# Designing an antibody Fv against a nucleotidyltransferase domain-containing protein

Target, a nucleotidyltransferase domain-containing protein from Thermoproteota: MEKVIRERLEELRRALEEARRFAVCASGVFGEVTAVLYGSYARRDFNEWSDIDVLVLVREGALPKNPLERLSTVVKCLLQTPLVEPVILTVEEFRALVRKRNPIAEDVARHGIVLVDDLGVGRALKSYT

Starting Fv, numbered sequentially along each chain: VH: QVQLVQSGAEVKKPGASVKVSCKASGYSVDIFYMNWVRQAPGQGLEWMGNIREDDSSTNYNEKFKNRVTMTRDTSTSTVYMELSSLRSEDTAVYYCARSTFKYFGYWGQGTLVTVSS VL: DIVMTQSPDSLAVSLGERATINCKSSQSVQLSDLKVPLVTWYQQKPGQPPKLLIYWASHRKSGVPDRFSGSGSGTDFTLTISSLQAEDVAVYYCQNSKNWRYTFGGGTKVEIK

The two are predicted to dock like this:
Amino acid sequence: MEKVIRERLEELRRALEEARRFAVCASGVFGEVTAVLYGSYARRDFNEWSDIDVLVLVREGALPKNPLERLSTVVKCLLQTPLVEPVILTVEEFRALVRKRNPIAEDVARHGIVLVDDLGVGRALKSYT
Amino acid sequence: QVQLVQSGAEVKKPGASVKVSCKASGYSVDIFYMNWVRQAPGQGLEWMGNIREDDSSTNYNEKFKNRVTMTRDTSTSTVYMELSSLRSEDTAVYYCARSTFKYFGYWGQGTLVTVSS
Amino acid sequence: DIVMTQSPDSLAVSLGERATINCKSSQSVQLSDLKVPLVTWYQQKPGQPPKLLIYWASHRKSGVPDRFSGSGSGTDFTLTISSLQAEDVAVYYCQNSKNWRYTFGGGTKVEIK
């Protein structure tokens, strides 16, 4: 029991460190970001198959419109943090998902762990619940 | 955990249409693509196309472009694939699979569609 | 479209021995400016959907056993099972995702000798 709990806490710690390394690297790519850990690690219901889910918010105009093409903007970061599954949106795209009651936007707002908050959106997450 | 649950098996006659559903539960992401992949008995995997859950934009494999239609219902987190003008060679298991920019990480259980006279 | 050609079509390997599966693309599958190929490996057992093993040619998905490894560059890629286990009996597929258009290899059936 104690050994299992210690192992889960250490796994969570390693996931947080990898997520933070990605967020810092992404901040270097875009300058100003809000980065939030969400998903099973943020909710603490992860298992051995879980990805490290990180939302990155950037200013309007900084990204290709096709979300799949946004990968190339952060590939060097992902090579250093391969377990991270990033979602990269503009702030307005995120707010649109909030208005639609999108499940990811709700998970981020309720359970997200803010990693970087240059844009101030992280401080406002609770207001969306 | 994300789960993709597909509608049940179908038996169709040549010339008919079939509409297969795929419902996402758990942490569904509207900004990702839901893909459809089919597998004929004893054969490999064939990508048919995808739909972006967020804005319903679609990308179809040219082979199916004139016969396939993919749609979504945001209120139920469900996507649909409709294949028309069915032929016997369309007999296959049809999978939905959610992609991100890296890979197809989550797959539905598959839906067998049998086309026979 | 990029054609992915797998070899062999089937492979019989003794328990605990190495299994090697090859996949060749008709052209480069690297994203522009990236040094990492957009090649993914899946495992499929009878009656089940495919299961993700390896992405970007060499990166194991979380939870995939260490005995699975991928390698390759250019147009030649390899999936290796270093010590075959009974539960590894399956069909293995490579996949290209360049330009977000997906093509699969024909599959390699792995059996216990």

All structures and binding outcomes here are computed predictions, not laboratory measurements.

## Step 1

Problem: True or false: VL L34N + W100N strengthens predicted binding.

Solution: False; predicted binding gets far weaker. In the starting design, which remains our reference for comparison, VL Leu34 rests on target Val75, and VL Trp100 on target Leu68 and Glu69. The variant cannot be placed reliably. Polar asparagines probably replace these hydrophobic side chains poorly, though either swap could be responsible.

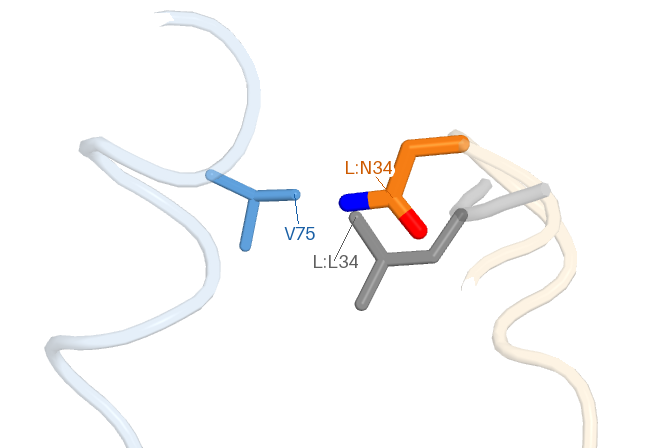
VL L34N overlaid on the earlier pose, with the old side chain gray, the new one orange and target Val75 blue. These views use one predicted model apiece and draw its polar contacts as dashes; some don't hold up in repeat predictions, and the text doesn't count them.

## Step 2

Problem: What is VH S28F + VL L34H likely to do to binding?

Solution: Likely enhance it, the prediction says, and this becomes the reference. VH Ser28 only grazes target Pro103, whereas the Phe28 backbone hydrogen-bonds to target Asn102. VL His34 keeps leucine's contact with target Val75, and its polar ring adds a hydrogen bond to the target's Ser72 backbone. Either swap could supply the gain.

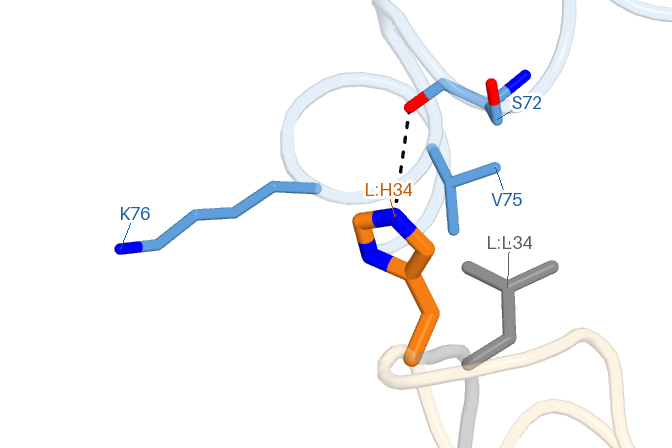
VL L34H with target Ser72, Val75 and Lys76.

## Step 3

Problem: Does VH I31F hurt predicted binding?

Solution: No, it is essentially unchanged, and the reference stays. VH Ile31 touches target Leu89; the larger ring also reaches target Pro67, Glu93 and Leu97. Meanwhile VH Tyr27 leaves target Ile104, perhaps offsetting the added packing.

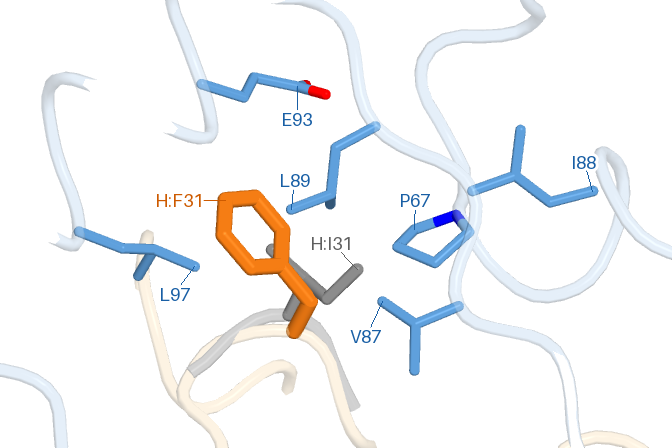
VH I31F with target Pro67, Leu89, Glu93 and Leu97.

## Step 4

Problem: Does the VH F101L variant represent an improvement in predicted binding?

Solution: Yes, a large improvement, making it the reference. VH Phe101 lies against target Arg70, Leu71 and Pro86. Leucine keeps the latter contacts and trades Arg70 for target Ile88. A smaller, branched side chain seems to fit this hydrophobic patch better than a flat ring.

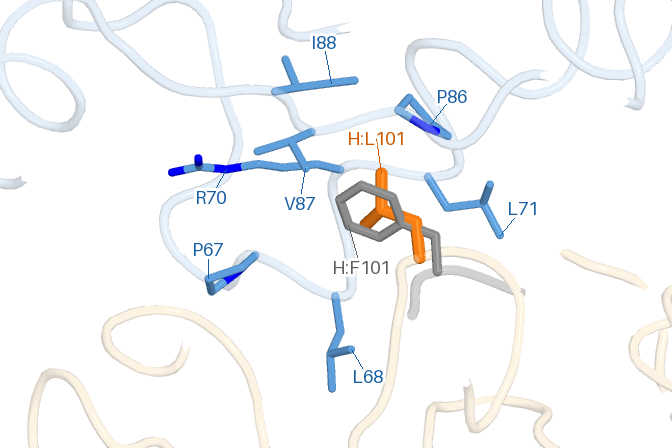
VH F101L with target Arg70, Leu71, Pro86 and Ile88.

## Step 5

Problem: True or false: VH F28S strengthens predicted binding.

Solution: False; it is essentially unchanged, so the reference keeps VH Phe28. That residue now only brushes target Asn102 and Ile104, while serine bonds to Asn102 through its backbone. VH Tyr33 gains target Asn66 and Pro67, and VL Leu31 and His34 lose target Ser72. The neutral reversal suggests that VL L34H mattered more in step 2, though not necessarily through its hydrogen bond.

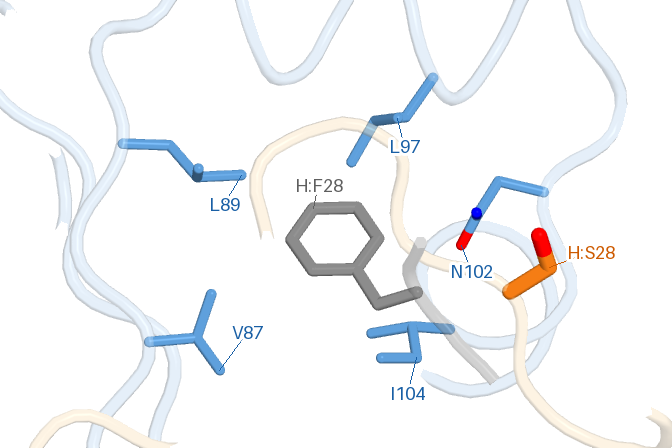
VH F28S with target Asn102 and Ile104.

## Step 6

Problem: What is VH I31F likely to do to binding, now that VH Leu101 is present?

Solution: Likely diminish it, according to the prediction. The ring adds target Glu93 and Leu97 to the Leu89 contact, and VH Phe28 gains target Tyr38 and Ala105. However, VH Leu101 loses target Ile88, and VL Leu31 loses target Leu71 and Ser72. The bulk may displace more valuable packing.

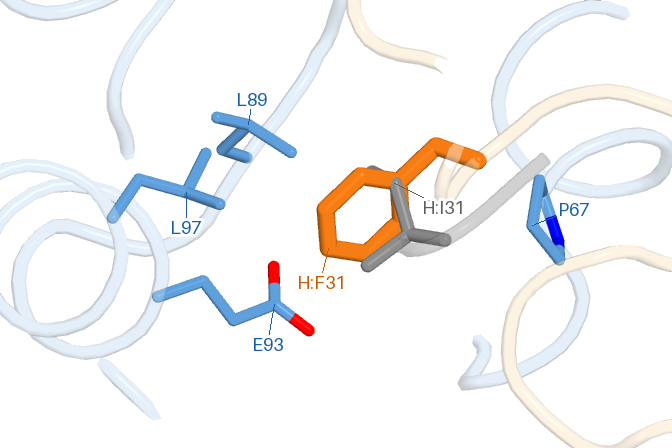
VH I31F with target Leu89, Glu93 and Leu97.

## Step 7

Problem: Does VH D30T hurt predicted binding?

Solution: No, it stays about the same, and the swap is not kept. VH Asp30 touches target Leu97 and forms a salt bridge with target Lys100; threonine makes no lasting contact. VH Ile31 picks up target Val87 and Leu97, so the bridge may be either dispensable or compensated for.

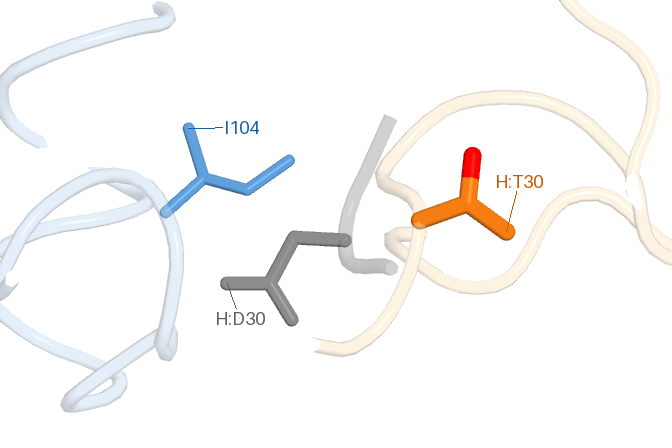
VH D30T with target Ile104, the old binder overlaid on the new pose.

## Step 8

Problem: Is the VH K102A variant an improvement in predicted binding?

Solution: No, a severe regression. VH Lys102 hydrogen-bonds to the target backbone at Pro82 and Val84 and pairs with target Glu85. Alanine has neither the reach nor the charge for this, which probably explains why no dependable binding geometry emerges.

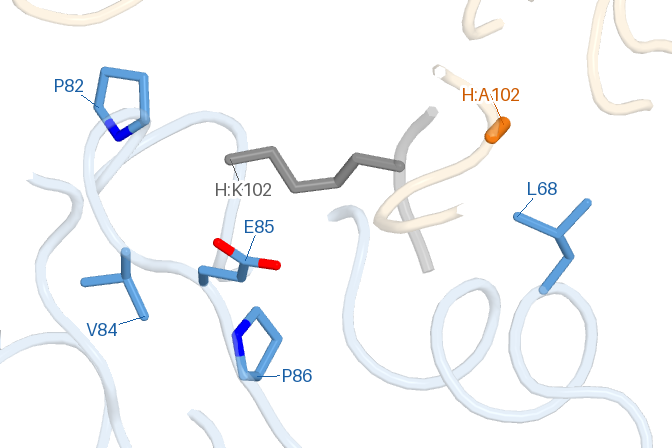
VH K102A with target Pro82, Val84 and Glu85.

## Step 9

Problem: True or false: VH R52S + VL S62T strengthens predicted binding.

Solution: False; it gets much weaker. VH Arg52 leans on target Pro67, a contact the short serine loses. VL Thr62 retains serine's contacts with target Trp49 and Asp51, but not its bond to the target's Ser50 backbone. VH Asp30 also loses target Lys100, and VH Leu101 loses target Ile88. The damage appears widespread and cannot be assigned to one swap.

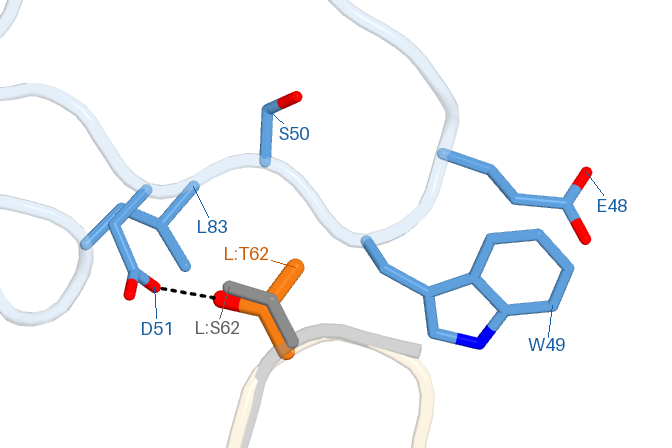
VL S62T with target Trp49, Ser50 and Asp51.

## Step 10

Problem: What is VH G105K + VL H59Y likely to do to binding?

Solution: It is predicted to enhance it, and both swaps join the reference. VH Gly105 has no stable contact, whereas lysine forms a salt bridge with target Asp51. VL His59 merely skims target Leu79 and Pro82, while tyrosine's larger ring settles against them. VL Lys61 also gains a bond to the target's Trp49 backbone. Charge pairing and fuller packing may both contribute.

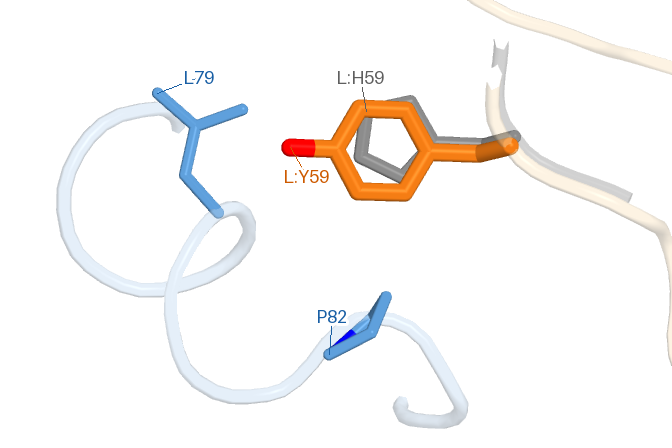
VL H59Y with target Leu79 and Pro82.

## Step 11

Problem: Does VH F32V + VL Y59V hurt predicted binding?

Solution: Yes, it hurts. VH Val32 loses phenylalanine's contact with target Val87. VL Val59 gives up target Leu79 and scarcely reaches target Pro82. The valines seem too short, and new contacts from VH Phe28 and Val29 do not make up the difference.

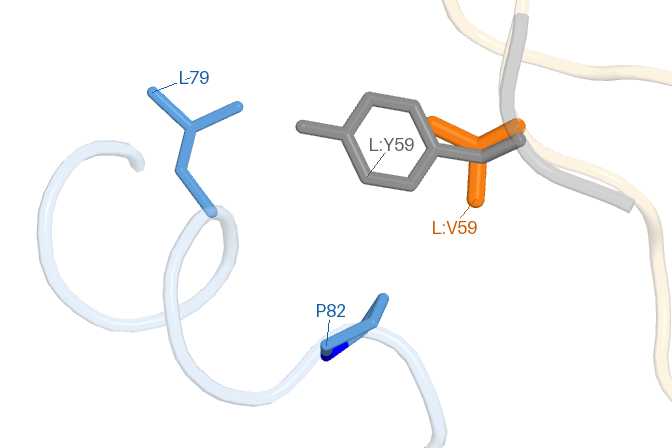
VL Y59V with target Leu79 and Pro82.

## Step 12

Problem: Does VL Y59F + K61T represent an improvement in predicted binding?

Solution: No, a regression. VL Phe59 still covers target Leu79 and Pro82. VL Thr61, however, loses lysine's salt bridge to target Asp51 and its bond to the target's Trp49 backbone, which VL Ser62 also releases. Losing lysine is the likelier cause, though it is not tested alone.

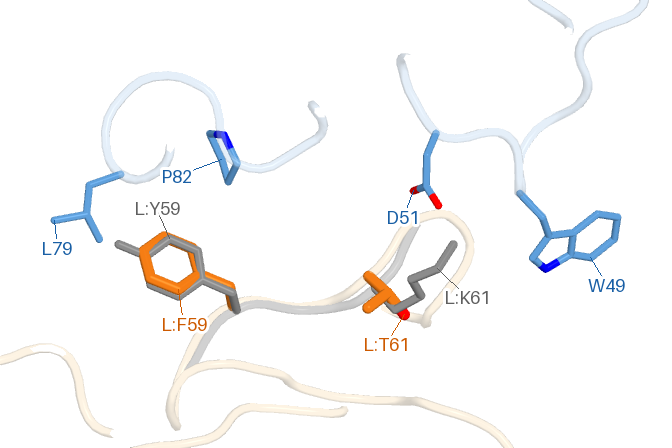
VL Y59F + K61T with target Trp49, Asp51, Leu79 and Pro82.

## Step 13

Problem: True or false: VH K102I strengthens predicted binding.

Solution: False; it weakens sharply. Isoleucine finds target Leu71 but cannot reproduce lysine's polar bonds to target Pro82, Val84 and Glu85. VH Leu101, VH Tyr103 and VL Leu31 lose packing too. Together with step 8, this suggests that the site needs a charged hydrogen-bond donor, which hydrophobic bulk cannot replace.

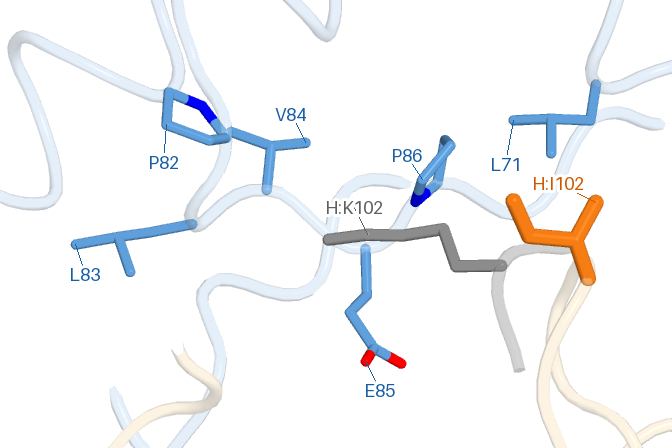
VH K102I with target Leu71, Pro82, Val84 and Glu85.

## Step 14

Problem: What is VH Y27V + Y33L likely to do to binding?

Solution: It is expected to diminish it. VH position 27 shifts from target Pro103 to Ile104, while VH Leu33 keeps tyrosine's contact with target Leu68. VH Val29 and Tyr103 gain contacts, but VL Trp100 loses target Glu69. These mixed changes do not clearly explain the decline.

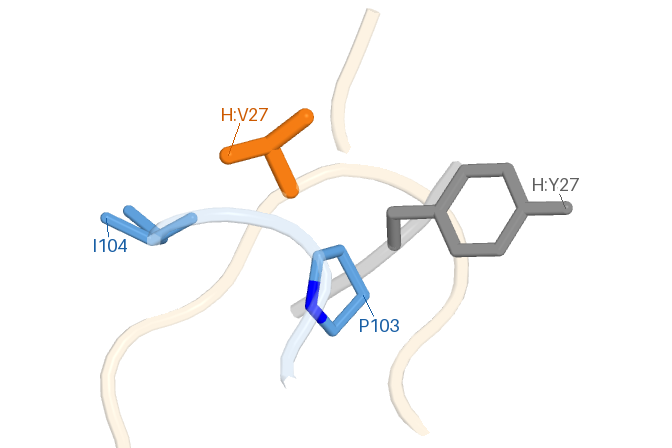
VH Y27V with target Pro103 and Ile104.

## Step 15

Problem: Does VH Y33M + VL W100N hurt predicted binding?

Solution: Yes, it does. VH Met33 lacks tyrosine's hold on target Leu68. VL Asn100 still touches that leucine, but loses tryptophan's hydrogen bond to its backbone and the packing against target Glu69. VL Ser62 also loses its bond to target Trp49. Broad rings probably cover the Leu68 region better, though the swaps' separate effects are unknown.

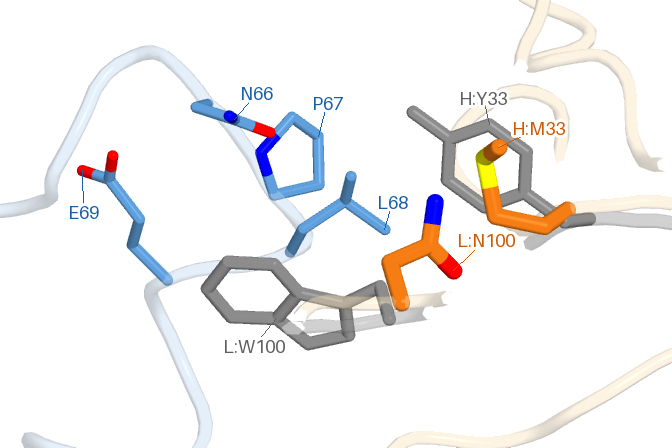
VH Y33M + VL W100N with target Leu68 and Glu69.

## Step 16

Problem: Is the VH F32Y variant an improvement in predicted binding?

Solution: No; it is neither better nor worse, and the reference stands. With a hydroxyl added, the ring trades target Val87 for Pro67, and VH Val29 takes over the Val87 contact. Gains at VH Tyr27 and Phe28 may balance losses at VL Ser62 and Trp100. VH Lys102 also loses its salt bridge to target Glu85, hinting that its bonds to the target backbone matter more.

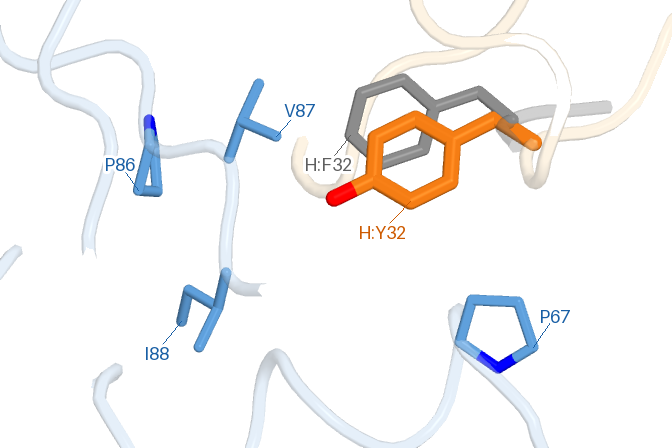
VH F32Y with target Pro67 and Val87.

## Step 17

Problem: True or false: VL L38V + Y55L strengthens predicted binding.

Solution: False; it becomes far weaker, and the variant's placement is uncertain. VL Leu38 hardly meets target Leu71, but framework residue VL Tyr55 hydrogen-bonds to the target's Pro82 backbone, which a leucine side chain cannot do. That loss is a plausible cause, although L38V could also disturb its own loop.

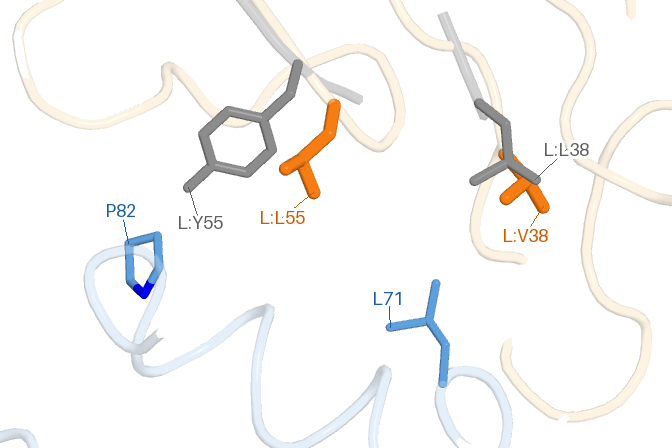
VL L38V + Y55L with target Leu71 and Pro82.

## The resulting design

The best design is the reference from step 10, carrying VH S28F + F101L + G105K and VL L34H + H59Y. It is predicted to bind far better than the start, and its interface is modelled with confidence.

Final sequence: VH: QVQLVQSGAEVKKPGASVKVSCKASGYFVDIFYMNWVRQAPGQGLEWMGNIREDDSSTNYNEKFKNRVTMTRDTSTSTVYMELSSLRSEDTAVYYCARSTLKYFKYWGQGTLVTVSS VL: DIVMTQSPDSLAVSLGERATINCKSSQSVQLSDHKVPLVTWYQQKPGQPPKLLIYWASYRKSGVPDRFSGSGSGTDFTLTISSLQAEDVAVYYCQNSKNWRYTFGGGTKVEIK

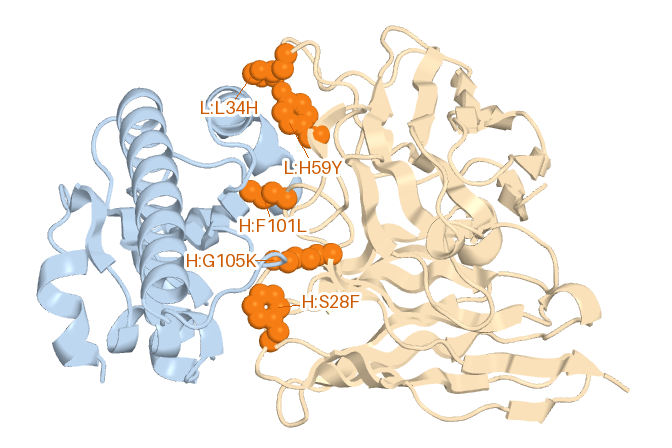
The final complex, with the target pale blue, the binder pale orange and side chains that differ from the start as orange spheres.

## What this target wants

The predictions favor a polar anchor beside well-fitted hydrophobic packing. VH Lys102 supplies the anchor at target Pro82, Val84 and Glu85, while VH Leu101 suits target Leu71 and Ile88 better than phenylalanine does. Single swaps support both choices.

Paired swaps suggest further preferences: lysines at VH 105 and VL 61 for target Asp51, an aromatic ring at VL 59 for target Leu79 and Pro82, and histidine at VL 34 against target Val75. They also favor keeping the hydroxyls of VL Tyr55 and Ser62 for the target backbone, and the large VH Tyr33, VH Arg52 and VL Trp100 around target Pro67 to Glu69.

VH 28, 30 and 32 tolerate serine, threonine and tyrosine, respectively. The predictions argue against nonpolar replacements for VH Lys102, shrinking the rings that cover target Leu68 or Pro82, and enlarging VH Ile31 to phenylalanine, whose extra contacts bring no computed benefit.